Mutational analysis of a minibinder against ribosomal protein uS15c

The surface covered by the binder was a largely helical face of the small ribosomal subunit protein uS15c from Pinaceae, together with a loop near the C-terminus of the sequence used. The helices presented aliphatic side chains and a tryptophan among polar and basic residues, while the loop carried positive charge. All structures and binding outcomes described here were predicted by computation, and none came from an experiment.

Target sequence: MIKNLSISSSLIPDKQRGSVESQVFFLTNRVLRLTQHLQLHGRDYSSQRGLWLILSKRKQLLVYLSKRDKLRYDDLIGQLSIRRLKTR

Starting sequence of the 94-residue minibinder: GPSRILAEPLIDLFDDLEPEQLAELAKSLSPDEFRALLTFMRFAVLNPNNYELIYEFVKKFAKEFAKIFKIAAKVTGNPKYEKIAKIVEKLANQ

Folding the sequences together gives this model.
Amino acid sequence: MIKNLSISSSLIPDKQRGSVESQVFFLTNRVLRLTQHLQLHGRDYSSQRGLWLILSKRKQLLVYLSKRDKLRYDDLIGQLSIRRLKTR
Amino acid sequence: GPSRILAEPLIDLFDDLEPEQLAELAKSLSPDEFRALLTFMRFAVLNPNNYELIYEFVKKFAKEFAKIFKIAAKVTGNPKYEKIAKIVEKLANQ
Repeated sequence: MIKNLSISSSLIPDKQRGSVESQVFFLTNRVLRLTQHLQLHGRDYSSQRGLWLILSKRKQLLVYLSKRDKLRYDDLIGQLSIRRLKTR
Repeated sequence: GPSRILAEPLIDLFDDLEPEQLAELAKSLSPDEFRALLTFMRFAVLNPNNYELIYEFVKKFAKEFAKIFKIAAKVTGNPKYEKIAKIVEKLANQ
């Protein structure tokens, strides 16, 4: 089941470590973890700053993949249920 | 209902704003408004296509989201956020 997952990195093939897909997956989990943390610790400005930077990096990787390899991009967003980037 | 009309601009917020603009937005929010933004972000990341669920969440926190969109309009200079803020304010008064 590829779509699934609070996927740990152990479910992604090792030869794809460091890949755009792996990084997007990892950053998505970090967003979920940081947002949960910040709901309890809203004054943790270091984590808040980290959240904004992670969101920016995740978007940059998705834009990069969409320009370089449309098939991998389509596969990734389908597997992770990510909204397709709206515009160029 | 107009679920898509409201859900897409909320998701666009994270695409349209740079990290510095998001930080400026968050700095202007009360704790409750910030928590609403964080909860929405989790929905946007996990379930971006469930517009009905997102719409119900926006209705529940309509006052908070009206302010979020007003600040987004100020920070970005984009009038679409002021237009959406007015729609959300109308929901808050229902």

Each variant was made from, and compared with, the best design at that point, termed the parent. All mutations were in the binder.

The mutation L38->I altered a helix 3 leucine that lay against target residues T35, L38 and Q39. In the prediction, it appeared beneficial to binding. The isoleucine kept the same three neighbours, and binder R42 lost a hydrogen bond to target T35, so the contacts did not explain the gain. Branching closer to the backbone may have fitted this patch better. The variant became the parent.

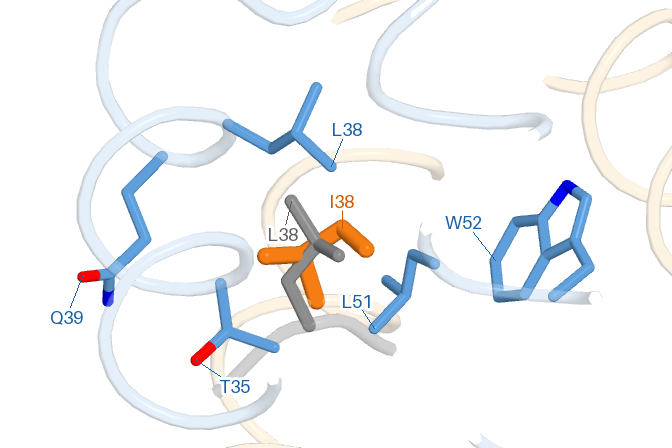
L38->I beside target T35, L38, Q39, L51 and W52, with the old side chain in gray, the new one in orange and target residues in blue. In every panel, a dashed line is a polar contact in that particular model; some don't hold up in repeat predictions, and the text doesn't count them.

R35->K exchanged one basic residue for another at a helix 3 position that only grazed target Q39. Computed binding was essentially unaltered, and the parent was kept. The lysine made the same marginal contact, suggesting that neither side chain contributed much to the interface.

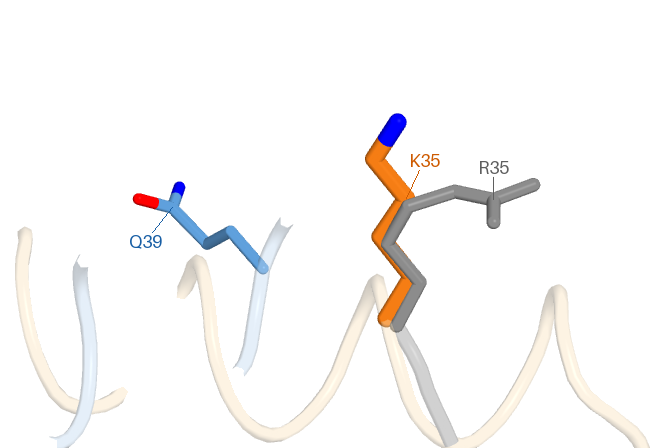
R35->K with target Q39.

P19->A replaced a helix 2 proline that rested on target W52, L53 and S56. Relative to the parent, the modelled interaction was neither clearly stronger nor weaker. Alanine reached only W52, which implied that the other two contacts were dispensable here. The proline was retained.

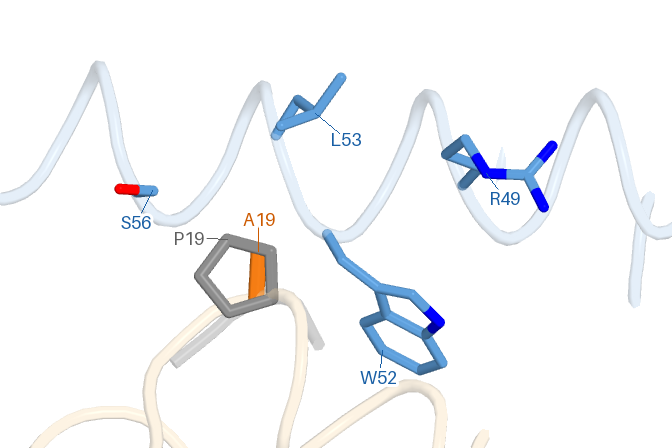
P19->A with target R49, W52, L53 and S56.

A26->Q lengthened a helix 2 side chain that lightly touched target Q48 and W52. The prediction marked this variant as probably a far worse binder, and it was discarded. The glutamine lay against Q48 and formed a hydrogen bond with it, but that bond may not have repaid the cost of fitting a long polar side chain into limited space.

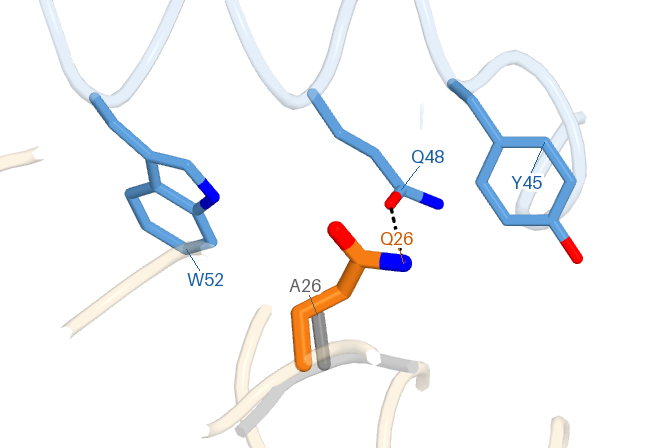
A26->Q with target Y45, Q48 and W52.

L10->V + A23->Q + V45->T changed one residue in each of the first three helices. Binder L10 had no persistent target contact, A23 brushed target W52, and V45 sat against target L32. According to the model, the combination likely enhanced binding. The new Q23 lay against target R49 and W52 and formed hydrogen bonds with Q48, W52 and the backbone of R49. Binder V10 stayed off the interface, and T45 kept the contact with target L32. In addition, binder F14 now met target W52 and L55, and binder K27 met target Y45. The glutamine amide, which can both donate and accept hydrogen bonds, was a plausible contributor, although its effect was not isolated. All three mutations were carried forward.

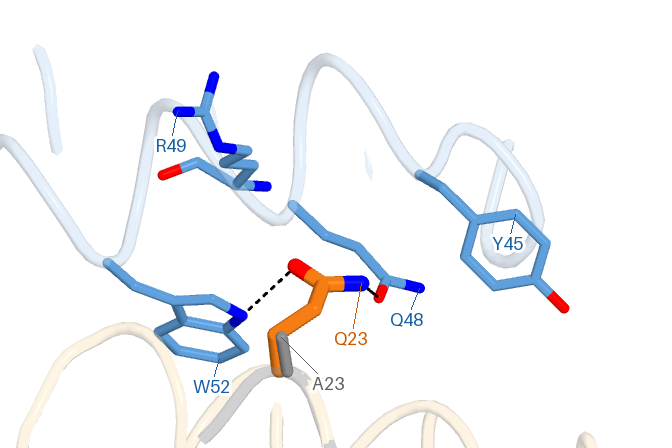
A23->Q with target Y45, Q48, R49 and W52.

A26->I + K27->F placed two hydrophobic residues in helix 2, where the alanine had skimmed target Q48 and W52 and the lysine had leaned on target Y45. The pair appeared highly detrimental to predicted binding and was not kept. The complex could not be modelled reliably, so no new contacts could be assigned. Crowding at binder position 26 would agree with the glutamine result, but the phenylalanine could also have been responsible.

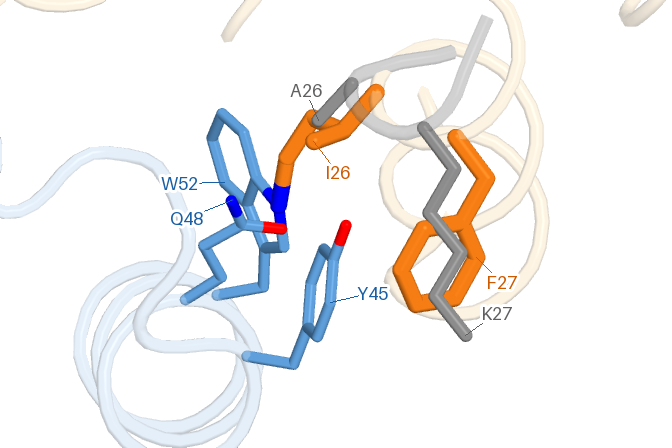
A26->I + K27->F with target Y45, Q48 and W52.

Q23->S + M41->S put serine in place of both the glutamine bonded to target Q48, R49 and W52 and a helix 3 methionine lying among target V31, T35, L51, W52 and L55. Much weaker binding was computed, and the parent stood. Binder S23 only just reached the glutamine's partners, and S41 barely met target T35 and L55. Binder I38, R42 and T45 gained contacts with target W52, T35 and V31, respectively. Serine was probably too short to preserve either the hydrogen bonds or the nonpolar packing, although the two losses could not be weighed separately.

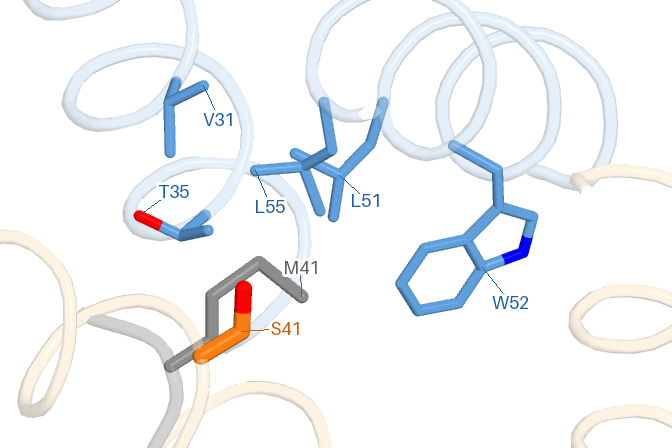
M41->S with target V31, T35, L51, W52 and L55.

M41->I + L46->E changed the same methionine, with its contacts around target W52 and L55, along with a helix 3 leucine that touched target L32. Compared with the parent, the predicted interaction was stronger. Binder I41 met target T35, W52 and L55, while E46 remained against target L32. The binder shifted, forming a salt bridge from its D15 to target K59, a hydrogen bond from its R42 to target T35, and a contact from its T45 to target V31. Meanwhile, binder I11 and D12 left target R83, and binder F14 left target W52. A compact hydrophobic residue at position 41 may have let helix 3 settle differently, and glutamate may have suited the basic target. Both mutations entered the parent, their separate effects unknown.

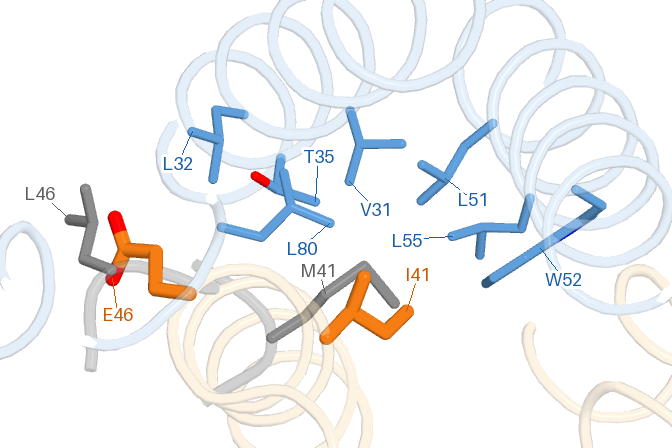
M41->I + L46->E with target V31, L32, T35, L51, W52, L55 and L80.

R42->F replaced a helix 3 arginine that lay along target L32 and T35 and donated hydrogen bonds to T35 and the L32 backbone. The variant was predicted to be a probably worse binder and was dropped. The ring contacted target L32, T35 and Q36, while binder P19 gained target S56 and binder P48 lost target L80. Phenylalanine has no side-chain donor, and its packing apparently did not make up for the hydrogen bonds.

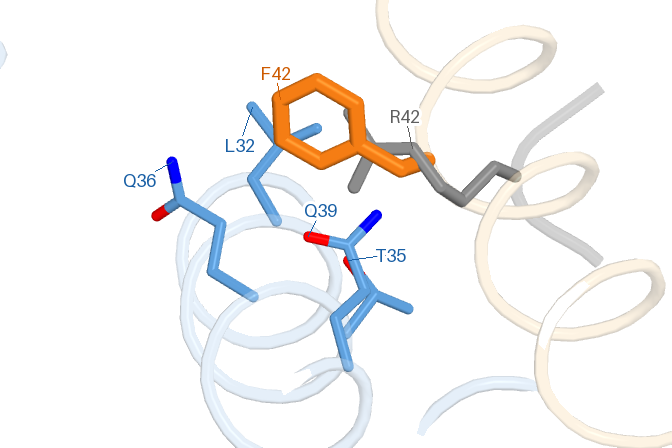
R42->F with target L32, T35, Q36 and Q39.

L22->Y introduced an aromatic ring at a helix 2 position that touched target W52. Judging from the model, it likely had little effect on binding, and the parent was unchanged. The tyrosine reached both W52 and L55 of the target, and the binder moved so that its I11 and D15 engaged target R83 and its D12 met target K86. In exchange, binder F14, D15 and Q23 lost their links to target L55, K59 and Q48, respectively. The gains and losses may have cancelled.

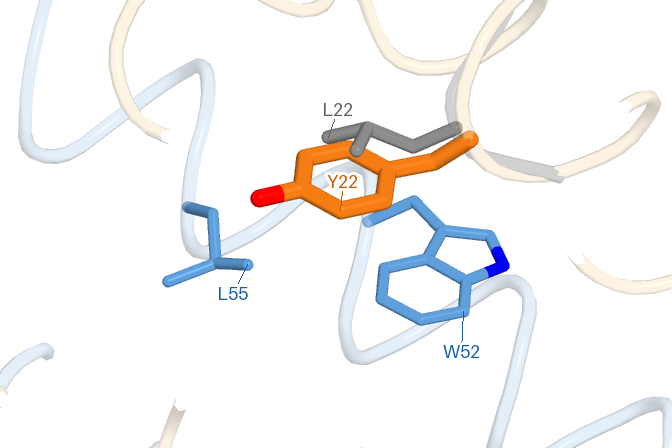
L22->Y with target W52 and L55, the old binder superimposed on the new pose.

E20->D + L22->A + Q23->E altered three helix 2 residues. The glutamate had grazed target R49, the leucine had rested on W52, and the glutamine had bonded to Q48, W52 and the R49 backbone. The set appeared detrimental to modelled binding and was rejected. Binder D20 made no lasting contact, A22 still touched target W52, and E23 traded the hydrogen bonds for a salt bridge with target R49. The binder also shifted, gaining helix 1 contacts with target R83 and K86 but losing others with target Y45, L55 and K59. Loss of the amide donor or of bulk beside W52 could each have contributed.

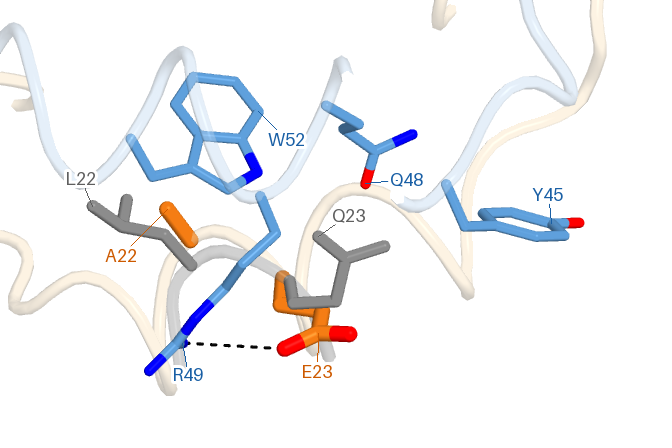
L22->A + Q23->E with target Y45, Q48, R49 and W52.

I11->L + L22->Y combined a change at a helix 1 isoleucine lacking stable target contact with the earlier substitution of the leucine beside target W52. The computation gave tighter binding. Binder L11 lay against target R83, and Y22 against target W52 and L55. In the shifted complex, binder D12 and D15 both formed salt bridges with target R83, and D12 touched target K86, while the same links were lost as with L22->Y alone. Because the tyrosine by itself had been neutral in this parent, I11->L evidently made the difference, at least alongside it. Leucine may have helped seat target R83 between the two aspartates. This variant became the parent.

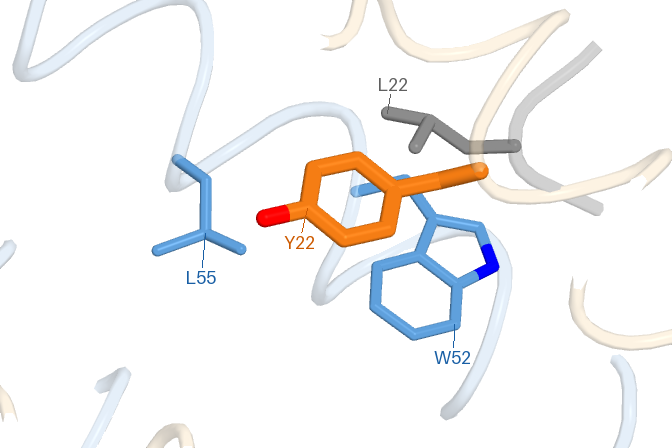
L22->Y with target W52 and L55.

F34->T + R35->K changed a helix 3 phenylalanine that covered target G42 and Q48, and the adjacent arginine at the fringe of target Q39. Against the parent, the predicted interaction was about equally strong, and neither mutation was adopted. Both new side chains touched the former partners only lightly, and binder R42 regained its hydrogen bond to target T35. The aromatic ring therefore seemed inessential.

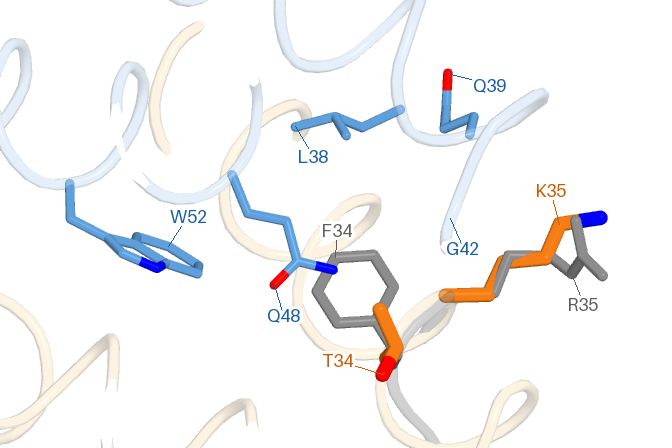
F34->T + R35->K with target L38, Q39, G42, Q48 and W52.

P19->D + F34->R substituted charged residues for the proline on target W52, L53 and S56 and the phenylalanine on target G42 and Q48. By prediction, this was probably a much poorer binder, and it was set aside. The aspartate touched target W52 and hydrogen-bonded to S56, while the arginine touched target Y45 and hydrogen-bonded to Q48. Packing elsewhere was rearranged, with gains around target L51 and W52 and losses at Q39, L55 and R83. Since small neutral residues had been tolerated at both positions, the cost of partly burying one or both charges was a possible cause.

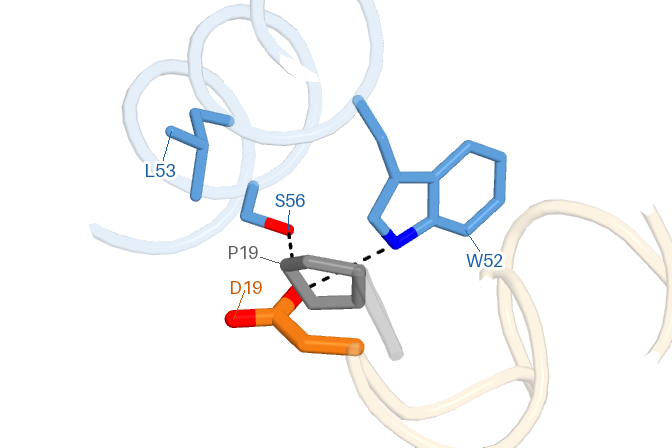
P19->D with target W52, L53 and S56.

A26->S + T39->S replaced the alanine bordering target Q48 and W52 and a helix 3 threonine hydrogen-bonded to target Q39. The model indicated that binding was likely unaffected, and the parent was retained. Binder S26 bonded to target Q48, S39 preserved the bond to target Q39, and R42 gained one to target T35. Glutamine at position 26 had also bonded to Q48, so size seemed to matter more there than hydrogen bonding.

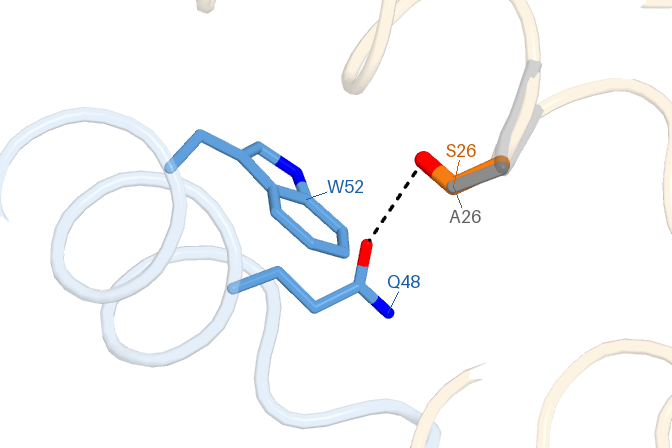
A26->S with target Q48 and W52.

Q23->D + E46->D shortened the glutamine, which in this parent hydrogen-bonded to target R49, and the glutamate lying on target L32. The pair appeared unfavorable for binding in the prediction and was not carried forward. Binder D23 formed a salt bridge with target R49 and a hydrogen bond with W52, and D46 still touched target L32. Binder E8 and F34 also gained contacts with target R83 and W52, respectively. The contacts did not account for the decline, although both variants with an acid at position 23 had fared worse, perhaps because a carboxylate is costly to strip of water.

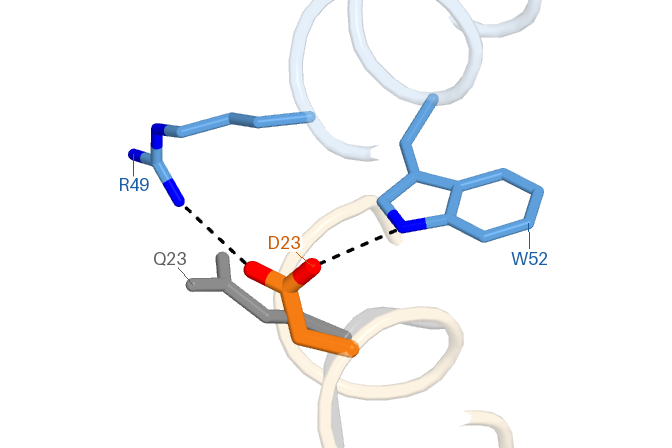
Q23->D with target R49 and W52.

F34->Y + I38->V added a hydroxyl to the ring on target G42 and Q48 and trimmed the isoleucine on target T35, L38 and Q39. Computed binding was far weaker, and the parent was kept. The tyrosine held the same partners, but the valine no longer reached Q39. Binder P19 also lost target S56, and binder Q23 lost its hydrogen bond to target R49. Underfilling at position 38 or a poorly accommodated hydroxyl at position 34 might have been responsible.

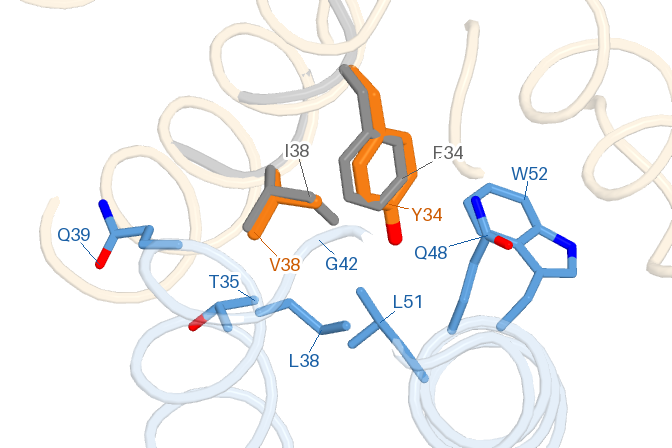
F34->Y + I38->V with target T35, L38, Q39, G42, Q48, L51 and W52.

The best design overall carried L10->V + I11->L + L22->Y + A23->Q + L38->I + M41->I + V45->T + L46->E. It was predicted to bind far better than the starting design, and its interface was modelled with confidence.

Final sequence: GPSRILAEPVLDLFDDLEPEQYQELAKSLSPDEFRALITFIRFATENPNNYELIYEFVKKFAKEFAKIFKIAAKVTGNPKYEKIAKIVEKLANQ

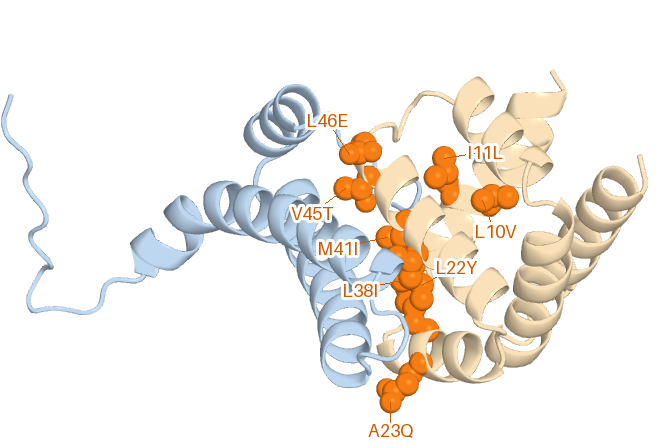
The final complex, with the target in pale blue, the binder in pale orange and side chains that differ from the start as orange spheres.

Taken together, the predictions favored a binder that covered the target's patch of L32, T35, L38, W52 and L55 with closely fitting side chains. Isoleucine suited binder positions 38 and 41, whereas variants with valine at 38 or serine at 41 did much worse, each alongside another mutation. Around this core, the preferred design had a hydrogen-bonding arginine at 42, a small hydroxyl-bearing residue at 39 and a neutral glutamine at 23. Leucine at 11 was favored together with tyrosine at 22, while binder E8, D12 and D15 supplied negative charge opposite target R83 and K86. Binder position 26 seemed to need a small residue such as alanine or serine, and positions 19, 34 and 35 tolerated alanine, threonine and lysine, respectively. The predictions argued against bulk at 26 and phenylalanine at 42 and, on the less direct evidence of combined mutations, against an acid at 23 or the pairing of aspartate at 19 with arginine at 34.